# Interface mutations in a minibinder against a Nocardia GAF domain-containing protein

The target is a GAF domain-containing protein from Nocardia.

Target sequence: MLETPISAPVSPGPGAIFPPDSPAFPAQAAANIARLLPGHPLVGITAWGLDGFEVVGWSCRDAATLEQAQGDYPDSPGADVVRTHRRVLIADLTDEERWRDYCAHLHALGVRSLYCHPLIADDQVLGLLGLYSHRRNAFHPKGHGVAARLG

Starting binder, the first reference: MTEEERNEAEMLFYLAIFLATFDIHREALGLSIKEAYETVEEKAYFPLLKASVVDENSKKAFERFRRIVEAML

Predicted starting complex, target first:
Amino acid sequence: MLETPISAPVSPGPGAIFPPDSPAFPAQAAANIARLLPGHPLVGITAWGLDGFEVVGWSCRDAATLEQAQGDYPDSPGADVVRTHRRVLIADLTDEERWRDYCAHLHALGVRSLYCHPLIADDQVLGLLGLYSHRRNAFHPKGHGVAARLG
Amino acid sequence: MTEEERNEAEMLFYLAIFLATFDIHREALGLSIKEAYETVEEKAYFPLLKASVVDENSKKAFERFRRIVEAML
């Protein structure tokens, strides 16, 4: 039985941790992850702040827009990840029947696949890491080899 | 928020990013524990050093990440 709501940290907004005039760790991390992964997905990072989820890093402007959409929809993969502490993988948004309004919105923006991973430390969800691709099956695991073709 | 509380929150956030990056490389790319660790070290942590983003909190986070991975082996 849960005694409290979601275990996201009680922390100040992103500006209190990452001054606006200097490179922010979440932004650099998002760019690095996008560069590291095959297919160079769009990458967004969300932190749990006093006012809910706030986008704190992105690999490019389009990634920021996509990451913001998770905060705009109460019924979203991100909400599910926060509740369950388990990542969400959508191989093809056009086949996904969960999160209808969210998926329709992202599909209209050209997204076909997505991977939403919790940012967890000390058993607390601190934020979300979102990977987005215009290709379907971009994040499908293949076990061995280089067949993680998009992602 | 005290400076100490801010440092702890920042350290935990860095740690969460290292852990998520590790998990993604394990799950999406099928890398071994060792391969995923080496990728995080070489491609996520070291570039942050070059960008002058690394401070005491990110160093603490990486060391804790390392100990967590070592416990998996």
């Amino acid at each position: 039985m849960l005694e409290t709501p979601i275990s996201a940290p009680v922390s100040p907004g992103p500006g209190a941790i990452f001054p606006p005039d200097s490179p922010a760790f979440p932004a650099q991390a998002a760019a690095n992850i996008a560069r590291l992964l095959p297919g160079h997905p769009l990458v967004g990072i969300t932190a749990w702040g006093l006012d809910g989820f706030e986008v704190v890093g992105w690999s490019c402007r389009d990634a920021a827009t996509l990451e913001q959409a998770q905060g705009d929809y109460p019924d979203s993969p991100g909400a599910d990840v926060v509740r369950t502490h388990r990542r969400v993988l959508i191989a093809d948004l056009t086949d996904e029947e969960r999160w209808r309004d969210y998926c329709a919105h992202l599909h209209a923006l050209g997204v076909r696949s997505l991977y939403c991973h919790p940012l967890i430390a000390d058993d607390q969800v601190l934020g979300l890491l979102g990977l987005y691709s215009h290709r379907r099956n971009a994040f499908h695991p293949k076990g061995h080899g280089v067949a993680a073709r998009l992602g | 928020m005290t400076e100490e509380e801010r440092n702890e929150a920042e350290m935990l956030f860095y740690l969460a990013i290292f852990l998520a990056t590790f998990d993604i490389h394990r799950e999406a790319l099928g890398l071994s524990i060792k391969e995923a660790y080496e990728t995080v070290e070489e491609k996520a942590y070291f570039p942050l050093l070059k960008a002058s983003v690394v401070d005491e909190n990110s160093k603490k986070a990486f060391e804790r990440f390392r100990r967590i991975v070592e416990a998996m082996l």

All structures and outcomes below are computational predictions, and none has been measured in the laboratory.

## 1. His25 to Leu

Binding to the target after mutation of His25 to Leu is predicted to improve greatly. In the binder's first helix, the histidine lies against target Leu37. The leucine rests on neighbouring target Leu36 instead, and binder Ala9 gains a contact with target Ile17. A polar imidazole probably suits this nonpolar patch poorly, so its removal may matter more than the new packing. This variant becomes the reference.

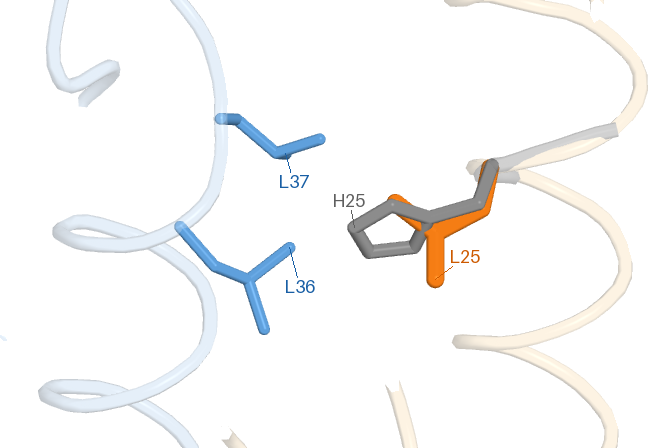
His25 to Leu, with the old side chain in gray, the new one in orange, and target Leu36 and Leu37 in blue. In every panel, a dashed line is a polar contact in that particular model; only those that persist from model to model count as bonds in the text.

## 2. Arg6 to Trp and Ala20 to Tyr

If Arg6 to Trp and Ala20 to Tyr are engineered into the binder, the target is expected to find it a far looser partner. Binder Arg6 only grazes target Ala16, whereas the tryptophan meets target Leu131 and Val146. Position 20 leaves target His117 for Ala47 and Val56. The binder shifts, its Phe13 losing target Val56 and Leu126 and its Leu15 losing target Ala121. The added bulk seems incompatible with the original seating of helix 1, although neither mutation can be blamed alone. Both are discarded.

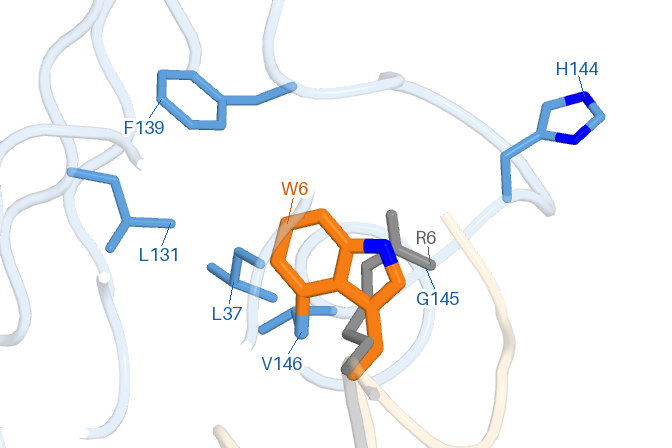
Arg6 to Trp near target Leu131, Phe139 and Val146, with the earlier binder laid onto the new pose.

## 3. Asp23 to Asn

Carrying Asp23 to Asn, the binder forms a predicted interaction that roughly matches that of the reference. The aspartate, in helix 1, both touches target His117 and forms a hydrogen bond with it. The similarly sized, neutral asparagine keeps the contact without the bond, suggesting that neither the charge nor the bond contributes much. The reference retains Asp23.

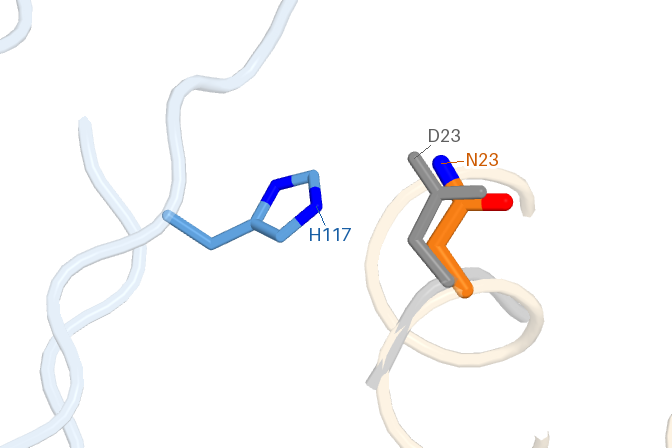
Asp23 to Asn beside target His117.

## 4. Ala16 to Lys

The Ala16 to Lys variant is predicted to bind far less avidly than the reference. The alanine, midway along helix 1, sits against target Leu119 and Ile120. Lysine keeps both, reaches target Ala121 and donates a hydrogen bond to the Ile120 backbone. However, binder Phe13 loses target Val56, and binder Leu15 loses target Ala121. A long, charged side chain probably crowds this close, nonpolar fit, and moving binder Glu8 away from the like charge of target Asp122 does not compensate. Ala16 stays.

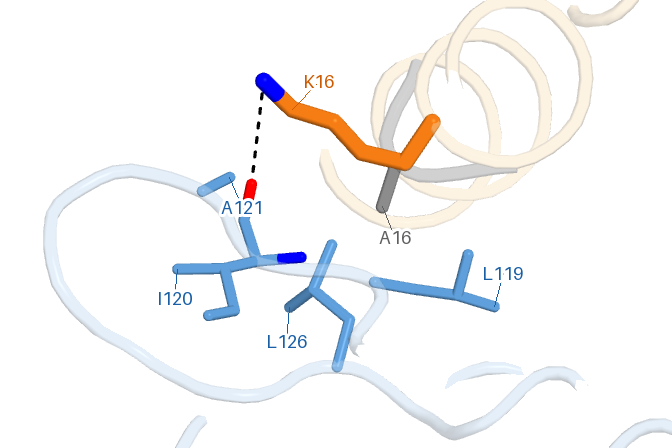
Ala16 to Lys among target Leu119, Ile120, Ala121 and Leu126.

## 5. Ser58 to Val

The modelled interaction of the Ser58 to Val variant keeps about the strength of the reference. From helix 3, the serine just reaches target Phe25, while valine makes fuller contact with the ring. Binder Leu29 also picks up target Leu37. Other binder residues already cover Phe25, which may be why more nonpolar surface adds little. The mutation is not carried forward.

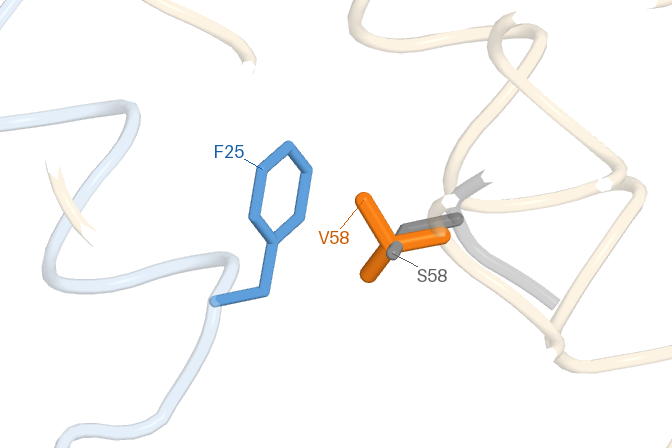
Ser58 to Val beside target Phe25.

## 6. Asp23 to Thr and Ile24 to Asp

In silico, the affinity of the variant combining Asp23 to Thr and Ile24 to Asp declines sharply relative to the reference. The binder can no longer be placed reliably, so its new contacts are unknown. In the reference, Asp23 bonds to target His117, and Ile24 fills a pocket formed by target Leu37, Tyr115, His117, Leu129 and Leu131. Burying a carboxylate in that largely hydrophobic pocket is the likelier cause, though the pair does not isolate it. Neither mutation is kept.

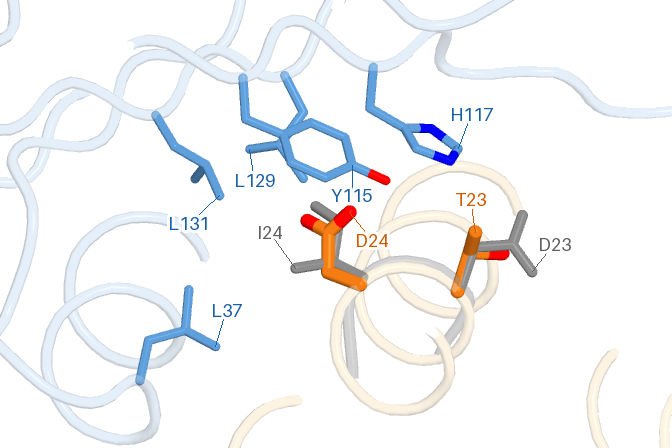
Ile24 to Asp and Asp23 to Thr, laid onto the earlier pose, with target Leu37, Tyr115, His117, Leu129 and Leu131.

## 7. Leu48 to Asp and Arg64 to Gln

Predicted binding after Leu48 to Asp and Arg64 to Gln is essentially unchanged. Leu48, in the binder's second helix, contacts target Phe25 and Gln28, and Arg64, in the third, forms a salt bridge with target Asp122. Neither replacement makes a lasting contact. Binder Leu12 gains target Asp122 and binder Leu29 gains target Leu37, while binder Leu15 loses target Ala121. Both original side chains appear dispensable, unless these adjustments offset their loss. The reference stands.

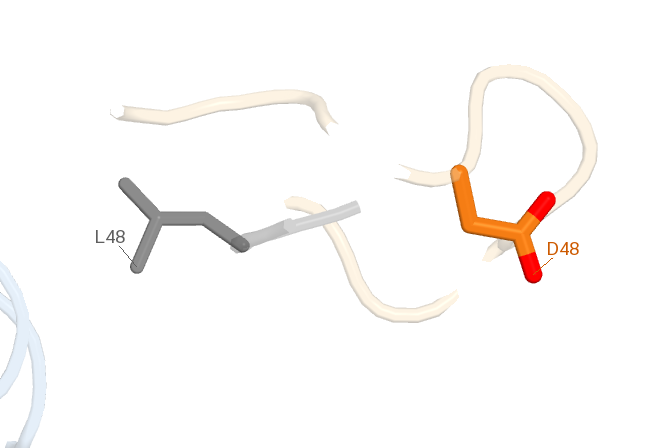
Leu48 to Asp, with the earlier binder laid onto the new pose and no target residue near enough to draw.

## 8. Lys43 to Gln

If Lys43 to Gln is introduced, the target is expected to find the binder much the same partner. Both side chains extend from helix 2 to lie against target Leu36. That contact presumably uses the methylene groups they share, leaving little role for the positive charge. Lys43 is retained.

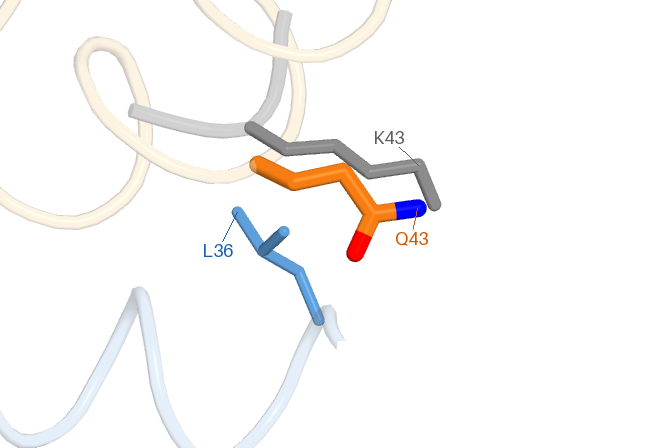
Lys43 to Gln beside target Leu36.

## 9. Tyr14 to Phe

With Tyr14 to Phe, the binder forms a computed interaction comparable to that of the reference. Either ring, projecting from helix 1, meets target Phe18 and Phe25, although binder Ala9 loses target Ile17 in the variant. The tyrosine hydroxyl therefore seems neither to help nor to hinder this aromatic cluster. The reference keeps Tyr14.

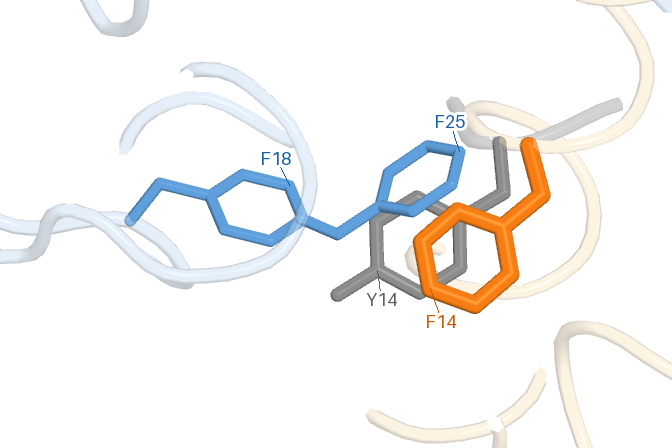
Tyr14 to Phe with target Phe18 and Phe25.

## 10. Ala20 to Val

The Ala20 to Val variant is expected to bind less avidly than the reference. Alanine contacts only target His117, while valine also reaches target Leu119 and Leu129. The binder shifts, however, separating its Leu15, Ala16 and Asp23 from target Ala121, Ile120 and His117, respectively. A shift also accompanies tyrosine here in variant 2, suggesting that helix 1 lies too close to the target's strands to accept a larger side chain. Ala20 stays.

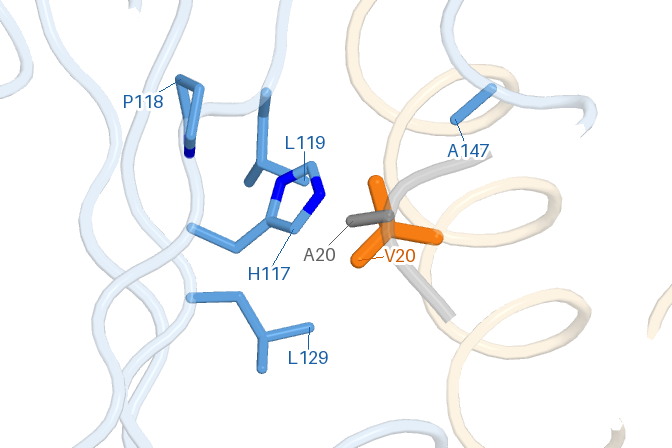
Ala20 to Val among target His117, Pro118, Leu119 and Leu129.

## 11. Arg6 to Glu and Leu25 to Ala

With Arg6 to Glu and Leu25 to Ala, the modelled interaction holds roughly the strength of the reference. Position 6 gives up its marginal contact with target Ala16, and position 25 no longer reaches target Leu36. Meanwhile, binder Leu29, Thr39 and Pro47 gain target Leu37, Leu36 and Asn32, respectively. The tolerance of alanine suggests that variant 1 benefits mainly from losing histidine, although the second mutation and the new contacts complicate that reading. Neither mutation is adopted.

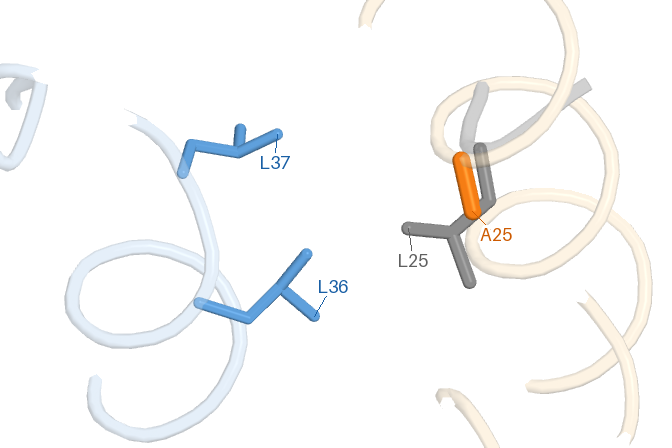
Leu25 to Ala beside target Leu36 and Leu37.

## 12. Leu19 to Arg

The computed affinity of the Leu19 to Arg variant is on par with the reference. Both side chains only brush target Ile120, and binder Leu15 loses target Ala121 in the variant. This helix 1 position probably lies at the rim of the interface, where a charged group can remain in water. Leu19 is retained.

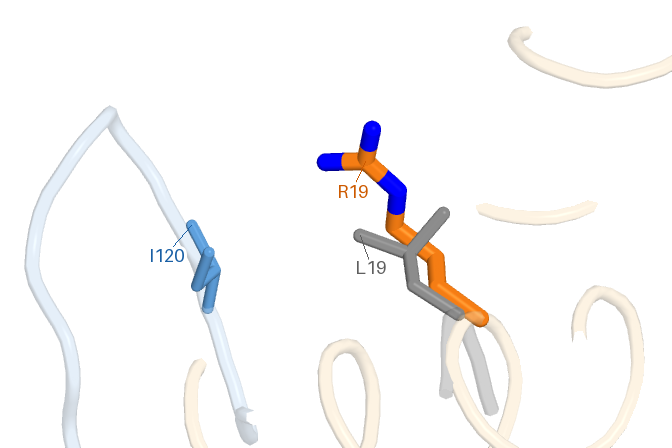
Leu19 to Arg near target Ile120.

## 13. Ala28 to Leu

Binding after mutation of Ala28 to Leu is predicted to improve. Near the end of helix 1, alanine touches target Phe139, whereas leucine spans both Phe139 and target Tyr115. Binder Leu29 gains target Leu37, while binder Leu25 loses target Leu36. The longer aliphatic side chain plausibly fills spare room beside the two aromatic rings and shields them from water. This variant, carrying Leu25 and Leu28, becomes the reference.

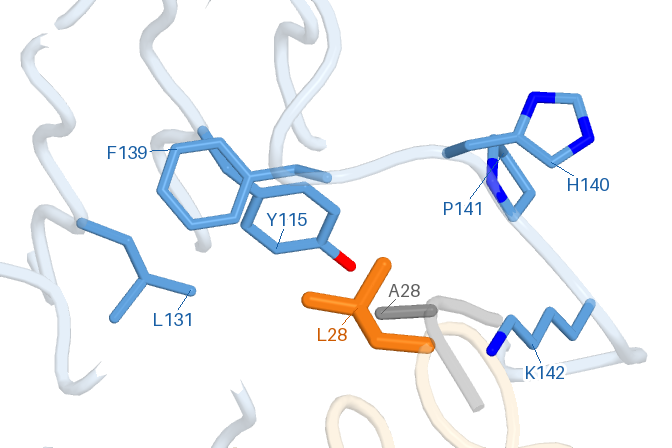
Ala28 to Leu among target Tyr115, Leu131, Phe139 and Pro141.

## 14. Asp23 to Asn in the Leu28 background

If Asp23 to Asn is engineered into the new reference, the target is predicted to find it an equivalent partner. Here the aspartate forms hydrogen bonds with target His117 and the backbone of target Ala147 and Ala148, and also contacts target Gly145 and Val146. Asparagine retains only a glancing contact with His117. Elsewhere, binder Leu25 regains target Leu36, binder Lys43 adds a backbone hydrogen bond with target Asn32, and binder Val53 loses target Phe25. As in variant 3, the polar contacts seem to yield little, perhaps because they merely replace bonds to water. Asp23 stays.

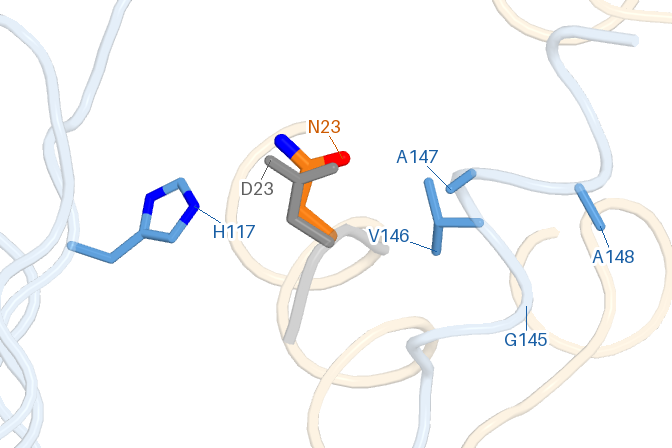
Asp23 to Asn with target His117 and the stretch from Gly145 to Ala148.

## 15. Ala44 to Ile and Leu48 to Ala

Carrying Ala44 to Ile and Leu48 to Ala, the binder forms a predicted interaction stronger than that of the reference. In helix 2, Ala44 scarcely reaches target Asn32, but isoleucine settles against target Asn32 and Ile33. The shortened residue 48 keeps target Phe25 and releases Gln28. Binder Tyr14 and Ile17 gain target Pro26, and binder Leu25 regains target Leu36, while binder Ile17 leaves target Phe25 and binder Asp23 loses its hydrogen bond to target His117.

Moving hydrophobic bulk by one helical turn may fit the opposing target helix better, but neither mutation is tested alone. Both enter the reference.

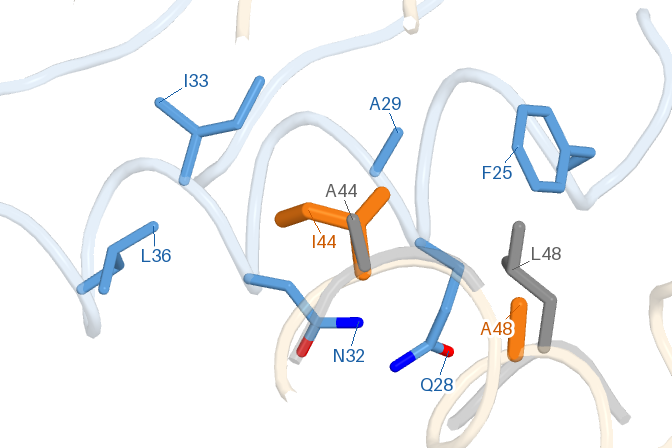
Ala44 to Ile and Leu48 to Ala facing target Phe25, Gln28, Asn32 and Ile33.

## 16. Ala20 to Gly

The Ala20 to Gly variant is expected to bind about as well as the reference. Without the methyl group that rests on target His117, residue 20 only skims target His117 and Leu119. Binder Ile17 exchanges target Leu119 for Phe25. Taken with the valine and tyrosine variants, this suggests that small size matters more here than the contact itself. Ala20 is retained.

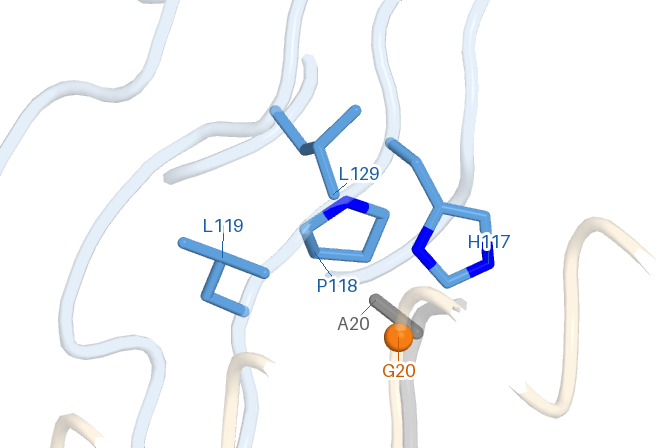
Ala20 to Gly near target His117, Pro118, Leu119 and Leu129.

## 17. Leu12 to Trp and Val53 to Thr

The predicted interaction of the variant with Leu12 to Trp and Val53 to Thr stays near the strength of the reference. In helix 1, tryptophan keeps the leucine's contact with target Ala121 and adds Asp122. In a binder loop, threonine keeps the valine's contacts with target Ala24 and Gln28 but loses Phe25. Binder Ile44 gains a backbone hydrogen bond with target Asn32, binder Glu8 moves away from target Asp122, and binder Leu15 loses target Ala121. Both positions may be tolerant, or their effects may cancel. Neither mutation is kept.

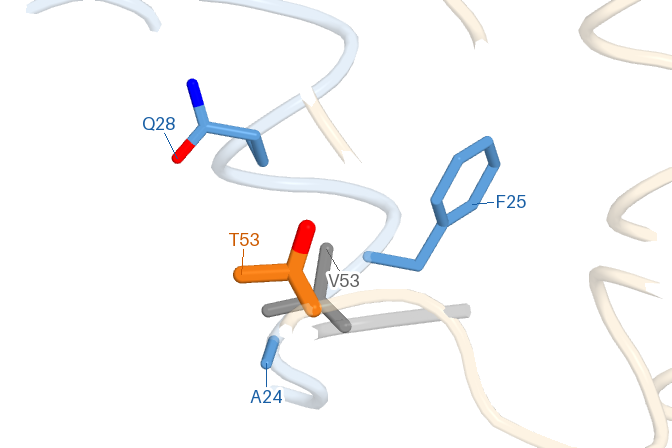
Val53 to Thr with target Ala24, Phe25 and Gln28.

## 18. Tyr14 to Ala

In silico, the affinity of the Tyr14 to Ala variant is about level with the reference. Tyrosine contacts target Phe18, Phe25 and Pro26, of which alanine keeps only Phe25. Binder Ile17 gains that same target ring, while binder Ser58 loses it. The contacts do not readily explain why removing so large a side chain costs so little. The reference is unchanged.

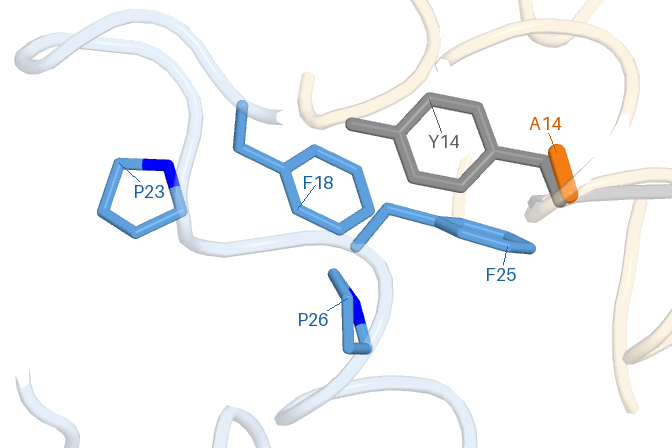
Tyr14 to Ala with target Phe18, Pro23, Phe25 and Pro26.

## Final design and target preferences

The best design is variant 15, which carries His25 to Leu, Ala28 to Leu, Ala44 to Ile and Leu48 to Ala. It is predicted to bind far better than the starting binder, and its interface is modelled with confidence.

Final sequence: MTEEERNEAEMLFYLAIFLATFDILRELLGLSIKEAYETVEEKIYFPALKASVVDENSKKAFERFRRIVEAML

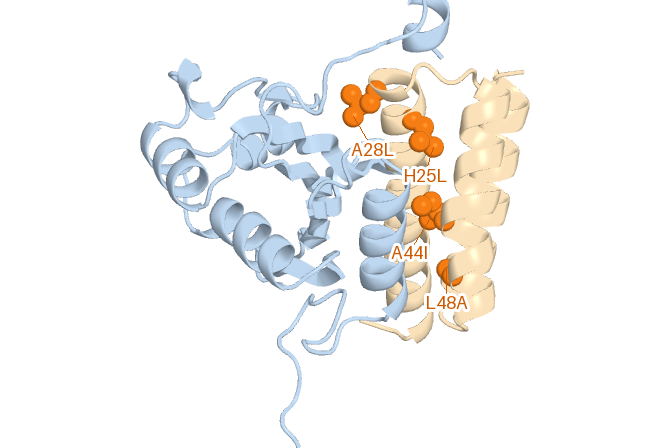
The final complex, with the target in pale blue, the binder in pale orange and the mutated side chains as orange spheres.

The predictions favor a binder whose first helix lays a mostly hydrophobic face against the target's strands. Binder Phe13 sits among target Ile45, Ala47, Val56, Leu119 and Leu126, with binder Ile17 alongside, and binder Glu27 pairs with target Arg87. These three are never mutated, so their importance is inferred from contacts alone. Binder Ile24 occupies the pocket around target Tyr115, Leu129 and Leu131.

Around this core, the predictions favor leucine over alanine at binder position 28, against target Tyr115 and Phe139, and a nonpolar residue over histidine at 25. In helix 2, they favor isoleucine at 44 together with alanine at 48. The closely fitted positions are best kept small, with alanine at 16 and alanine or glycine at 20.

The changes to avoid are lysine at binder position 16, valine or anything bulkier at 20, and probably a charge at 24. The hydrogen bonds of binder Asp23, the ring of Tyr14, the charge of Lys43 and apparently the salt bridge of Arg64 can each be given up at little predicted cost. Added contacts appear to help only where the target has room for them and helix 1 stays in place.